# Varying an antibody Fv against an ACB domain-containing protein

The starting design was an antibody Fv that sat against helices and neighbouring loops of an ACB domain-containing protein. It met this target through the CDR loops of its heavy chain (HC), while the light chain (LC) made no steady contact.

Target sequence: MSDLETKFKAAAEEVNKLTTKPNNEELLSLYAHFKQATKGQDRGERPGFMDFKARAKYDAWAALGTMTSKEAMEKYIEIVEDLKKKYPINAST

Starting design: VH: QVQLVQSGAEVKKPGASVKVSCKAFGYVFLFYAIHWVRQAPGQGLEWVGWIQIFFYSINYAQKFQGRVTMTRDTSISTAYMELSRLRSDDTAVYYCARLATKYEPDDIWGQGTMVTVSS VL: DIQMTQSPSSVSASVGDRVTIACRASESISDDLNWYQQRPGKAPQLLIYAASSLQSGVPSRFSGSGSGTDFTLTINSLQPEDFATYYCQQRFSLPVTFGGGTKLEIK

Predicted starting complex, target first:
Amino acid sequence: MSDLETKFKAAAEEVNKLTTKPNNEELLSLYAHFKQATKGQDRGERPGFMDFKARAKYDAWAALGTMTSKEAMEKYIEIVEDLKKKYPINAST
Amino acid sequence: QVQLVQSGAEVKKPGASVKVSCKAFGYVFLFYAIHWVRQAPGQGLEWVGWIQIFFYSINYAQKFQGRVTMTRDTSISTAYMELSRLRSDDTAVYYCARLATKYEPDDIWGQGTMVTVSS
Amino acid sequence: DIQMTQSPSSVSASVGDRVTIACRASESISDDLNWYQQRPGKAPQLLIYAASSLQSGVPSRFSGSGSGTDFTLTINSLQPEDFATYYCQQRFSLPVTFGGGTKLEIK
Repeated sequence: MSDLETKFKAAAEEVNKLTTKPNNEELLSLYAHFKQATKGQDRGERPGFMDFKARAKYDAWAALGTMTSKEAMEKYIEIVEDLKKKYPINAST
Repeated sequence: QVQLVQSGAEVKKPGASVKVSCKAFGYVFLFYAIHWVRQAPGQGLEWVGWIQIFFYSINYAQKFQGRVTMTRDTSISTAYMELSRLRSDDTAVYYCARLATKYEPDDIWGQGTMVTVSS
Repeated sequence: DIQMTQSPSSVSASVGDRVTIACRASESISDDLNWYQQRPGKAPQLLIYAASSLQSGVPSRFSGSGSGTDFTLTINSLQPEDFATYYCQQRFSLPVTFGGGTKLEIK
């Protein structure tokens, strides 16, 4: 596992320890970069119109276009570090 | 390894309440909903409700409205289901699950929690 | 609520047989239909999602078809591990509902 992949997985674990839930815009960005890093452009079908929450998640991911897995991992880590400044993590972990 | 781990079996009297926990491991808890599904002995599967962690949205099956409360603690990646005013026909195995969709096909179930309601 | 009607409720079959299980929705659910396998004492396991998509790790002898209201799970060349109870599930609209189940027993 590369150093980048190790940092990416650690960042994903740290999200679970944030003391406050990020707002919807922050969560959409975080989700989109996570999916781009792990699934790339393998996105399946866009959810139906009436499932607006699932569509928002899908559309945020699709908006990253052809961003590489490496770029997405780097962005994900950066987003998590910014969120940790705003929402300190649970110290017990 | 991705998994959902539930609290242990409970034995309750009619009229009591039960609170079942469901701790998530190996995935980002904030991204996905947790569903609760129950199965009475020898019977089929029955959806109790769900809590969407991402958008803070909760829905219960009509049958359970007023008796069920679903909560979560994101700091410990744990979802909870509390069922009050228990009766004998609430005896069932209660599962928490991350259910597959067409765009998120991962499907993950907890091991189940037996809740027995007997007088 | 969308009612899911499964048939048959049970079936006896032999290893090597082909089995077909039907599921009917009370109104159109497009292709938003999942099939689950449940062994005694175990949590359900997903076999098929989106009516016909095979879940990763599931043997190709399992297949699903249908859209709208009528859906079918087919198991070709039954193996000993396939004797279990099978459920269909819709999540097109809330509440999520399951079929009554089909118990597949060894003959």

Every structure and binding effect described here was predicted by computation, not measured. Numbering is sequential along each chain, and residues without an HC or LC label belong to the target. Each variant was made from, and compared with, the best design so far, called the parent sequence.

## 1. HC F54L

HC F54, in CDR-H2, rested against L27, L28, Y31 and K57 and made a backbone hydrogen bond with K21. The leucine variant's predicted grip on the target was looser than before. Its placement was uncertain, but leucine may cover this largely hydrophobic patch less fully than a flat ring.

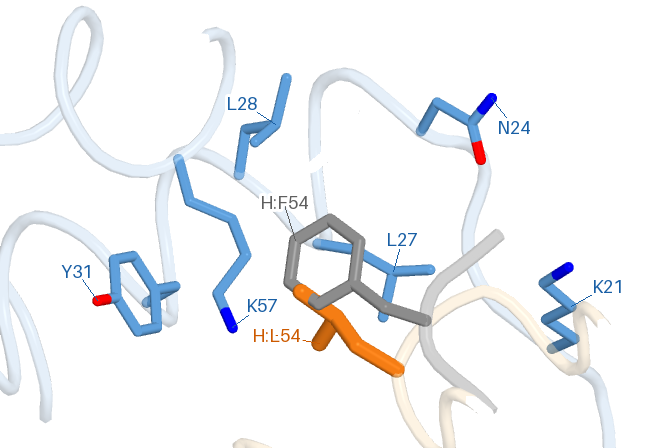
HC F54L, with the old side chain gray, the new one orange, and target residues including L27, L28 and Y31 blue. Only one of the repeated predictions is pictured each time, with dashes for its possible hydrogen bonds; a bond that most other predictions lack is treated as absent in the text.

## 2. HC F31W

HC F31, in CDR-H1, nestled against L30, Y31 and F34, with a backbone hydrogen bond to K57. In the calculations, tryptophan appeared to compromise binding. No reliable bound structure emerged, though the larger ring system plausibly fitted this helical surface poorly.

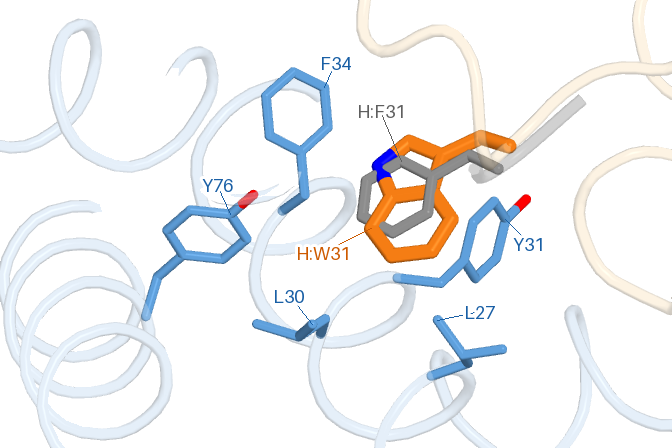
HC F31W beside target L27, L30, Y31, F34 and Y76.

## 3. HC F54Q

Glutamine replaced the HC F54 ring that lay on L27, L28, Y31 and K57. The computed result was a probable loss in affinity. The new contacts could not be established. Both leucine and glutamine fell short, suggesting that the ring's shape mattered as well as its hydrophobicity.

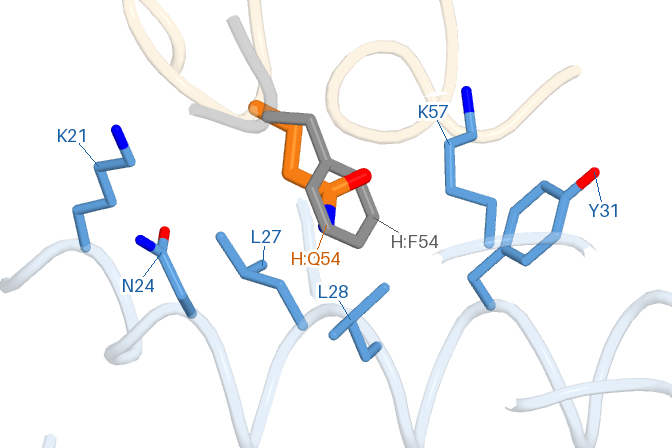
HC F54Q among target L27, L28, Y31 and K57.

## 4. HC Y56D

HC Y56, in CDR-H2, had no lasting contact with the target. With aspartate there, the binder was predicted to bind far more tightly, and this variant became the parent sequence.

HC D56 lay against K21 and formed a salt bridge with it. HC L30 also met K21, and HC I53 gained a backbone hydrogen bond to it. Pairing the lysine with a carboxylate probably outweighed the new proximity of positive HC R72 to K21 and the lost contact between HC F55 and N24.

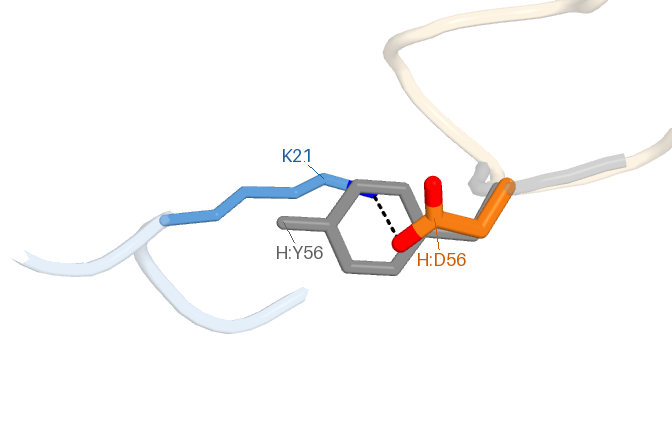
HC Y56D beside target K21.

## 5. HC F29P

HC F29, in CDR-H1, made a backbone hydrogen bond with N16. The proline variant's modelled grip was far looser than its parent's. No dependable arrangement was found. Removing the phenyl ring may have unsettled the loop, and proline also restricts the backbone.

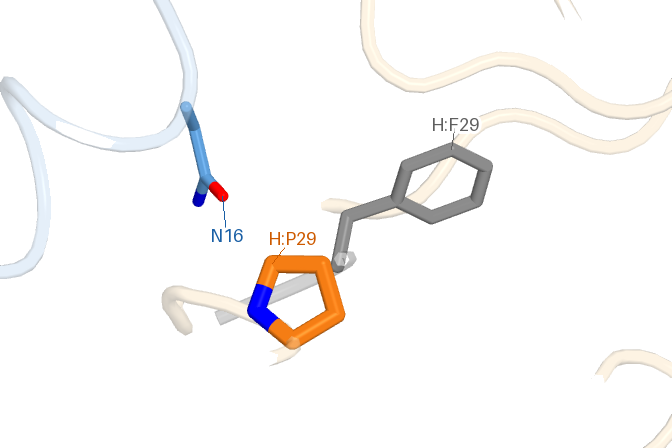
HC F29P laid onto the parent's pose, near target N16.

## 6. HC F29N

HC F29, the backbone partner of N16, was next replaced by asparagine. The prediction indicated severely compromised binding. The complex could not be placed with confidence. Since asparagine has an ordinary backbone, the missing ring was a likelier common cause than anything peculiar to proline.

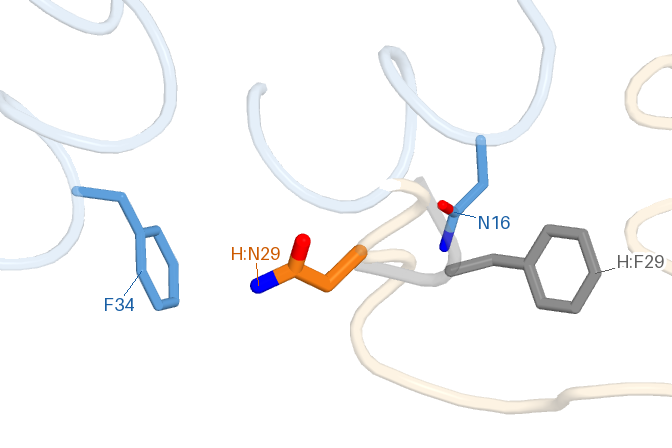
HC F29N overlaid on the parent's pose, with target N16 and F34.

## 7. HC Y32A

HC Y32, in CDR-H1, only grazed Y31 and F34. For alanine, the computed verdict was a large loss in affinity. HC A32 made no steady target contact. Losing so light a touch hardly explained the effect, so the tyrosine may have braced its own loop.

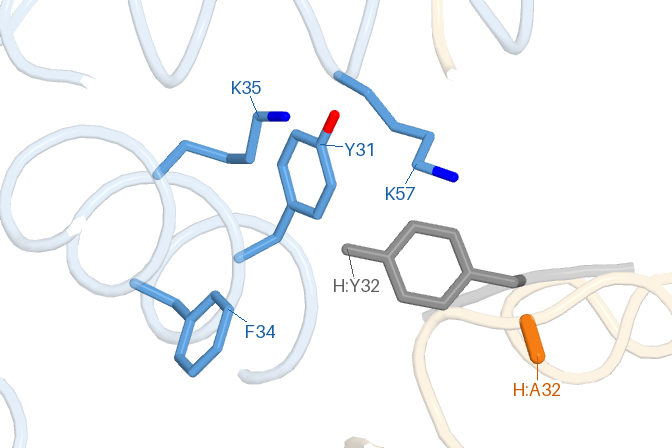
HC Y32A near target Y31, F34, K35 and K57.

## 8. HC F55V

HC F55, in CDR-H2, leaned on K53 and K57. With valine, the binder was expected to bind much less tightly. Its bound position remained unresolved. Lysines offer long hydrocarbon stems beneath their charges, and a short, branched valine probably could not cover them as the ring had.

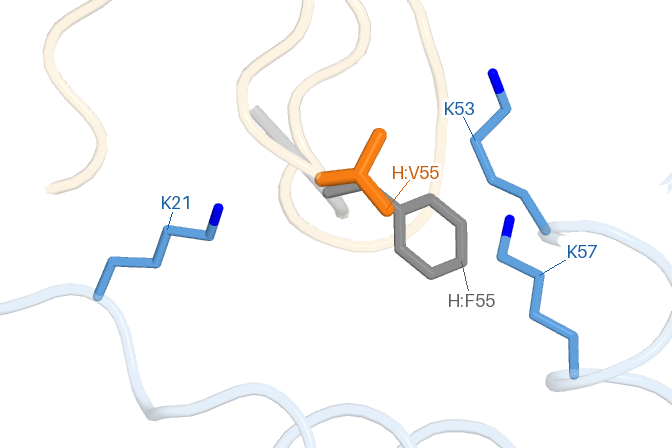
HC F55V with target K21, K53 and K57.

## 9. HC S57E

HC S57, in CDR-H2, was hydrogen-bonded to K53. The glutamate variant's predicted hold was tighter, and the replacement joined HC Y56D in the parent sequence. HC E57 formed a salt bridge with K53, while HC L30 lost touch with K21. Adding charge attraction to an existing polar contact was the likely benefit.

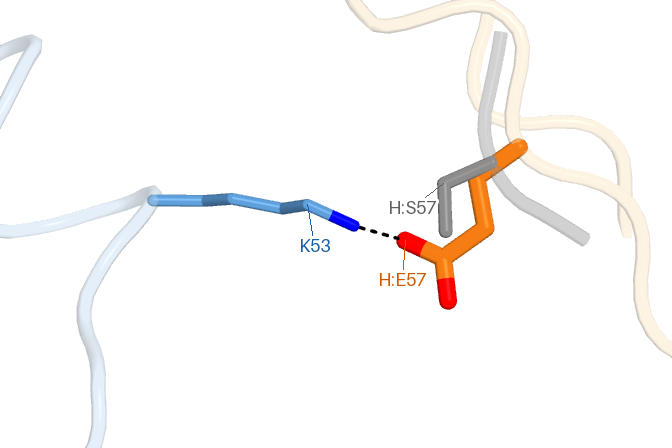
HC S57E beside target K53.

## 10. HC E57K

Lysine reversed the charge of HC E57, the salt-bridge partner of K53. According to the modelling, this badly compromised binding. HC K57 still touched K53, but now set positive against positive. The order of glutamate over serine over lysine pointed to charge as the deciding property.

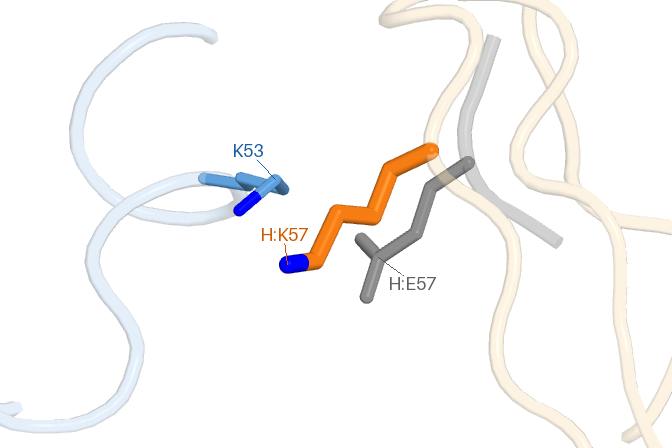
HC E57K beside target K53.

## 11. HC Y32H

In the current parent sequence, HC Y32 had no persistent target contact. Histidine was computed to bring a probable loss in affinity. It made no steady contact either. Elsewhere, HC S77 gained a hydrogen bond to the N16 backbone, and HC E104 lost its salt bridge with K57. As with alanine, poorer support for the loop was possible, but the contacts did not settle the cause.

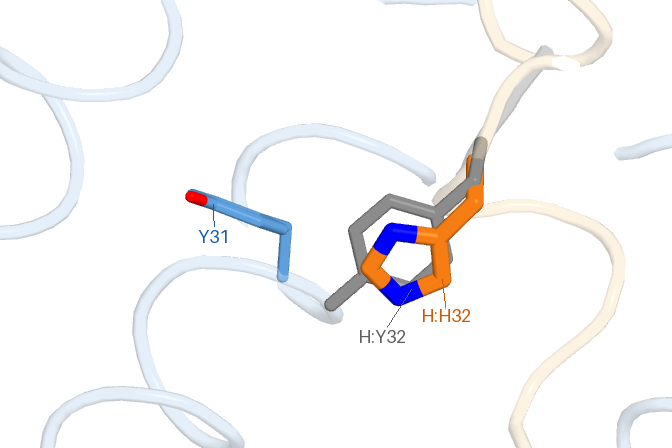
HC Y32H near target Y31.

## 12. HC F29S

Serine replaced HC F29, which still shared a backbone hydrogen bond with N16. With this replacement, the binder was predicted to bind far less tightly. No trustworthy pose resulted. Proline, asparagine and serine had now fared alike, consistent with the phenyl ring holding CDR-H1 in shape.

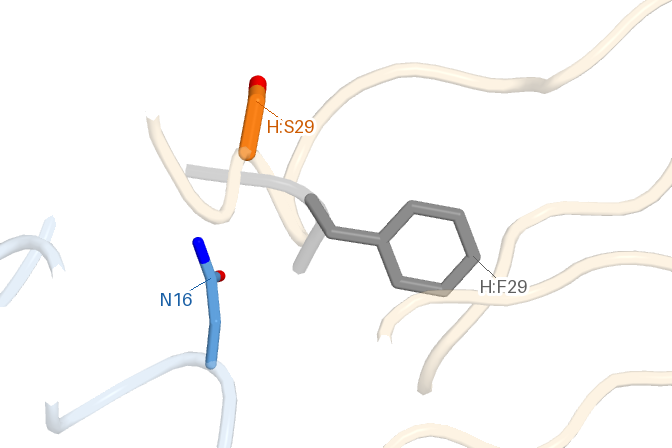
HC F29S superimposed on the parent's pose, near target N16.

## 13. HC F31M

Methionine replaced HC F31, whose ring lay against L30, Y31 and F34. This variant's computed grip was much looser. Its contacts were too uncertain to read. With both bulky tryptophan and flexible methionine disfavored, the site seemed to suit phenylalanine's particular size and rigidity.

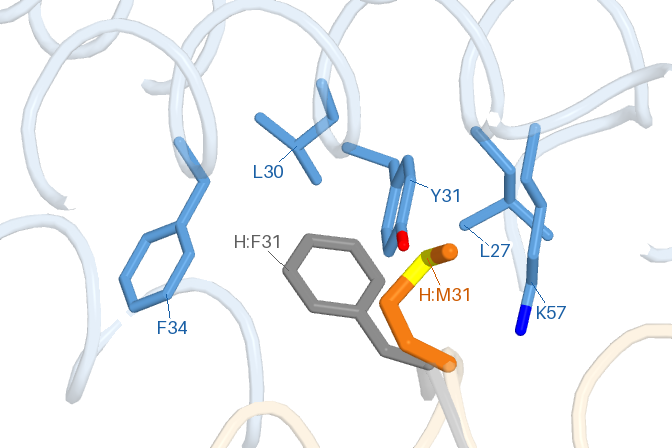
HC F31M laid onto the parent's pose, among target L30, Y31, F34 and K57.

## 14. HC Q52D

HC Q52, in CDR-H2, just brushed K53. In the prediction, aspartate appeared to boost binding, and it was carried into the parent sequence.

HC D52 likewise only skimmed K53. Framework residue HC S77 settled against N16 and hydrogen-bonded to its backbone, while the salt bridge from HC E104 to K57 disappeared. These mixed changes gave no clear explanation, although a carboxylate can attract a lysine without close contact.

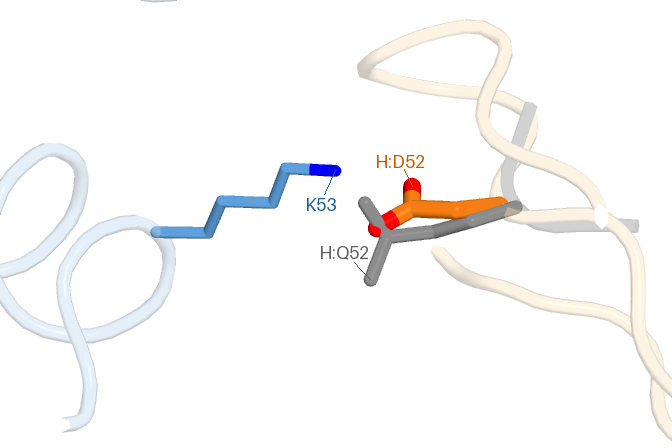
HC Q52D near target K53.

## 15. LC D32R

LC D32, in CDR-L1, had no stable partner on the target. The modelled result for arginine was a probable gain in affinity, and it too entered the parent sequence.

LC R32 formed a salt bridge with D51. In CDR-H3, HC Y103 gained contact with D51, and HC E104 recovered its bridge to K57. A long, positive side chain presumably reached an acidic residue that aspartate could only repel.

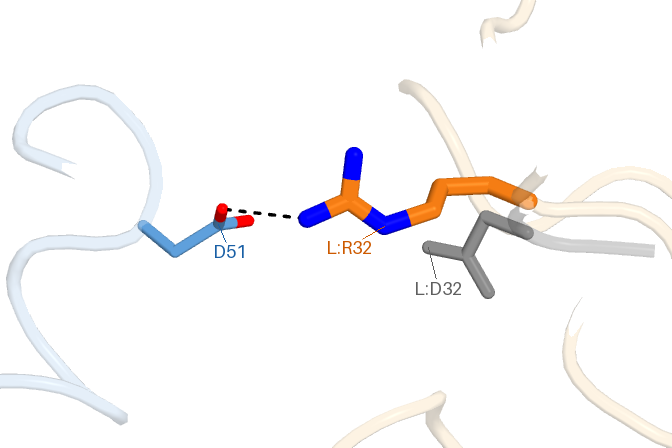
LC D32R beside target D51.

## 16. HC Y27H

HC Y27, in CDR-H1, made a backbone hydrogen bond with N16. With histidine, the binder was expected to bind less tightly.

HC H27 scarcely reached N16. HC V28 shifted from V15 to A12, and HC R72 brought its positive charge near K21. HC T74 and HC S77 lost their hydrogen bonds to the backbones of L18 and N16, respectively, though HC S77 found another to N16. The tyrosine may have helped seat this edge of the interface.

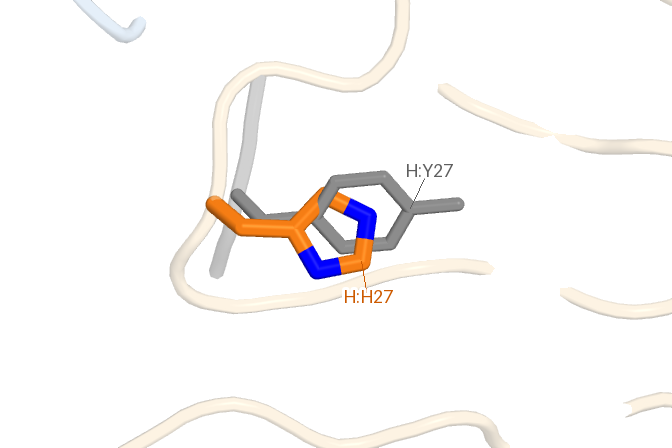
HC Y27H, with no target residue near enough to be drawn.

## 17. HC I53W

HC I53, in CDR-H2, made glancing contact with K21. The tryptophan variant's predicted grip was far looser than before.

HC W53 pressed against K21 and made a backbone hydrogen bond with it, and HC L30 gained one with N16. However, HC V28 left V15, and HC S77 released N16. The bulky ring may have won local contact by displacing other parts of the binder.

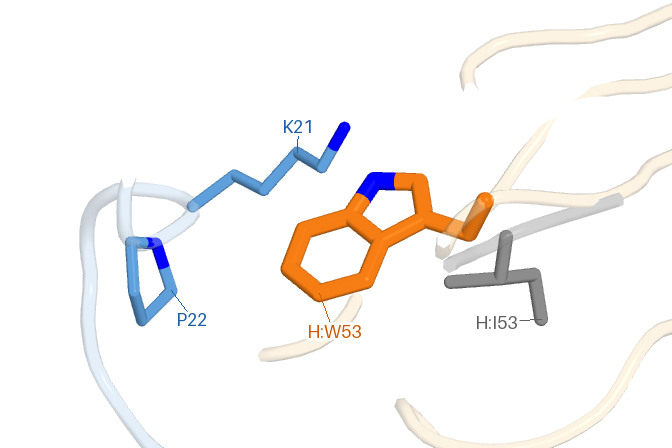
HC I53W beside target K21 and P22.

## The final design and the target's preferences

The best design was variant 15, combining HC Q52D/Y56D/S57E with LC D32R. Its predicted binding was far better than the starting design's. Its interface was modelled with confidence, and in this complex HC D52 also formed a salt bridge with K53.

Final design: VH: QVQLVQSGAEVKKPGASVKVSCKAFGYVFLFYAIHWVRQAPGQGLEWVGWIDIFFDEINYAQKFQGRVTMTRDTSISTAYMELSRLRSDDTAVYYCARLATKYEPDDIWGQGTMVTVSS VL: DIQMTQSPSSVSASVGDRVTIACRASESISDRLNWYQQRPGKAPQLLIYAASSLQSGVPSRFSGSGSGTDFTLTINSLQPEDFATYYCQQRFSLPVTFGGGTKLEIK

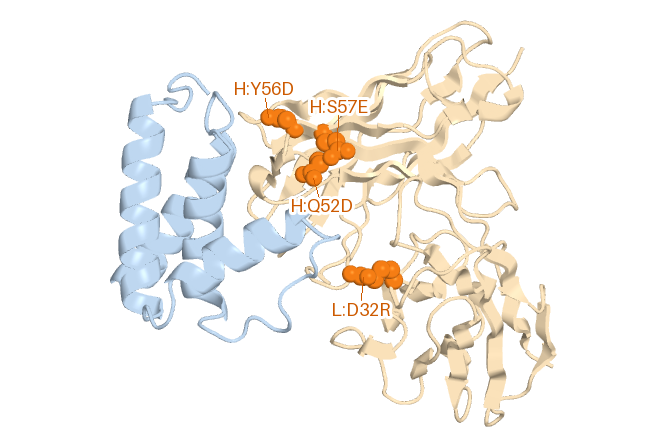
The whole final complex, with the target pale blue, the binder pale orange, and side chains that differ from the start as orange spheres.

The predictions favored an aromatic core: HC F31 against L30, Y31 and F34, HC F54 against L27, L28 and Y31, and HC F55 across K53 and K57. They also favored keeping HC Y27, HC F29 and HC Y32, whose rings may position CDR-H1.

Around that core, they favored complementary charges: acidic side chains at HC 52 and HC 57 for K53 and at HC 56 for K21, and arginine at LC 32 for D51. The choices to avoid, by these predictions, were shrinking or reshaping the aromatic residues, facing K53 with a positive charge, and putting a residue as bulky as tryptophan at HC 53.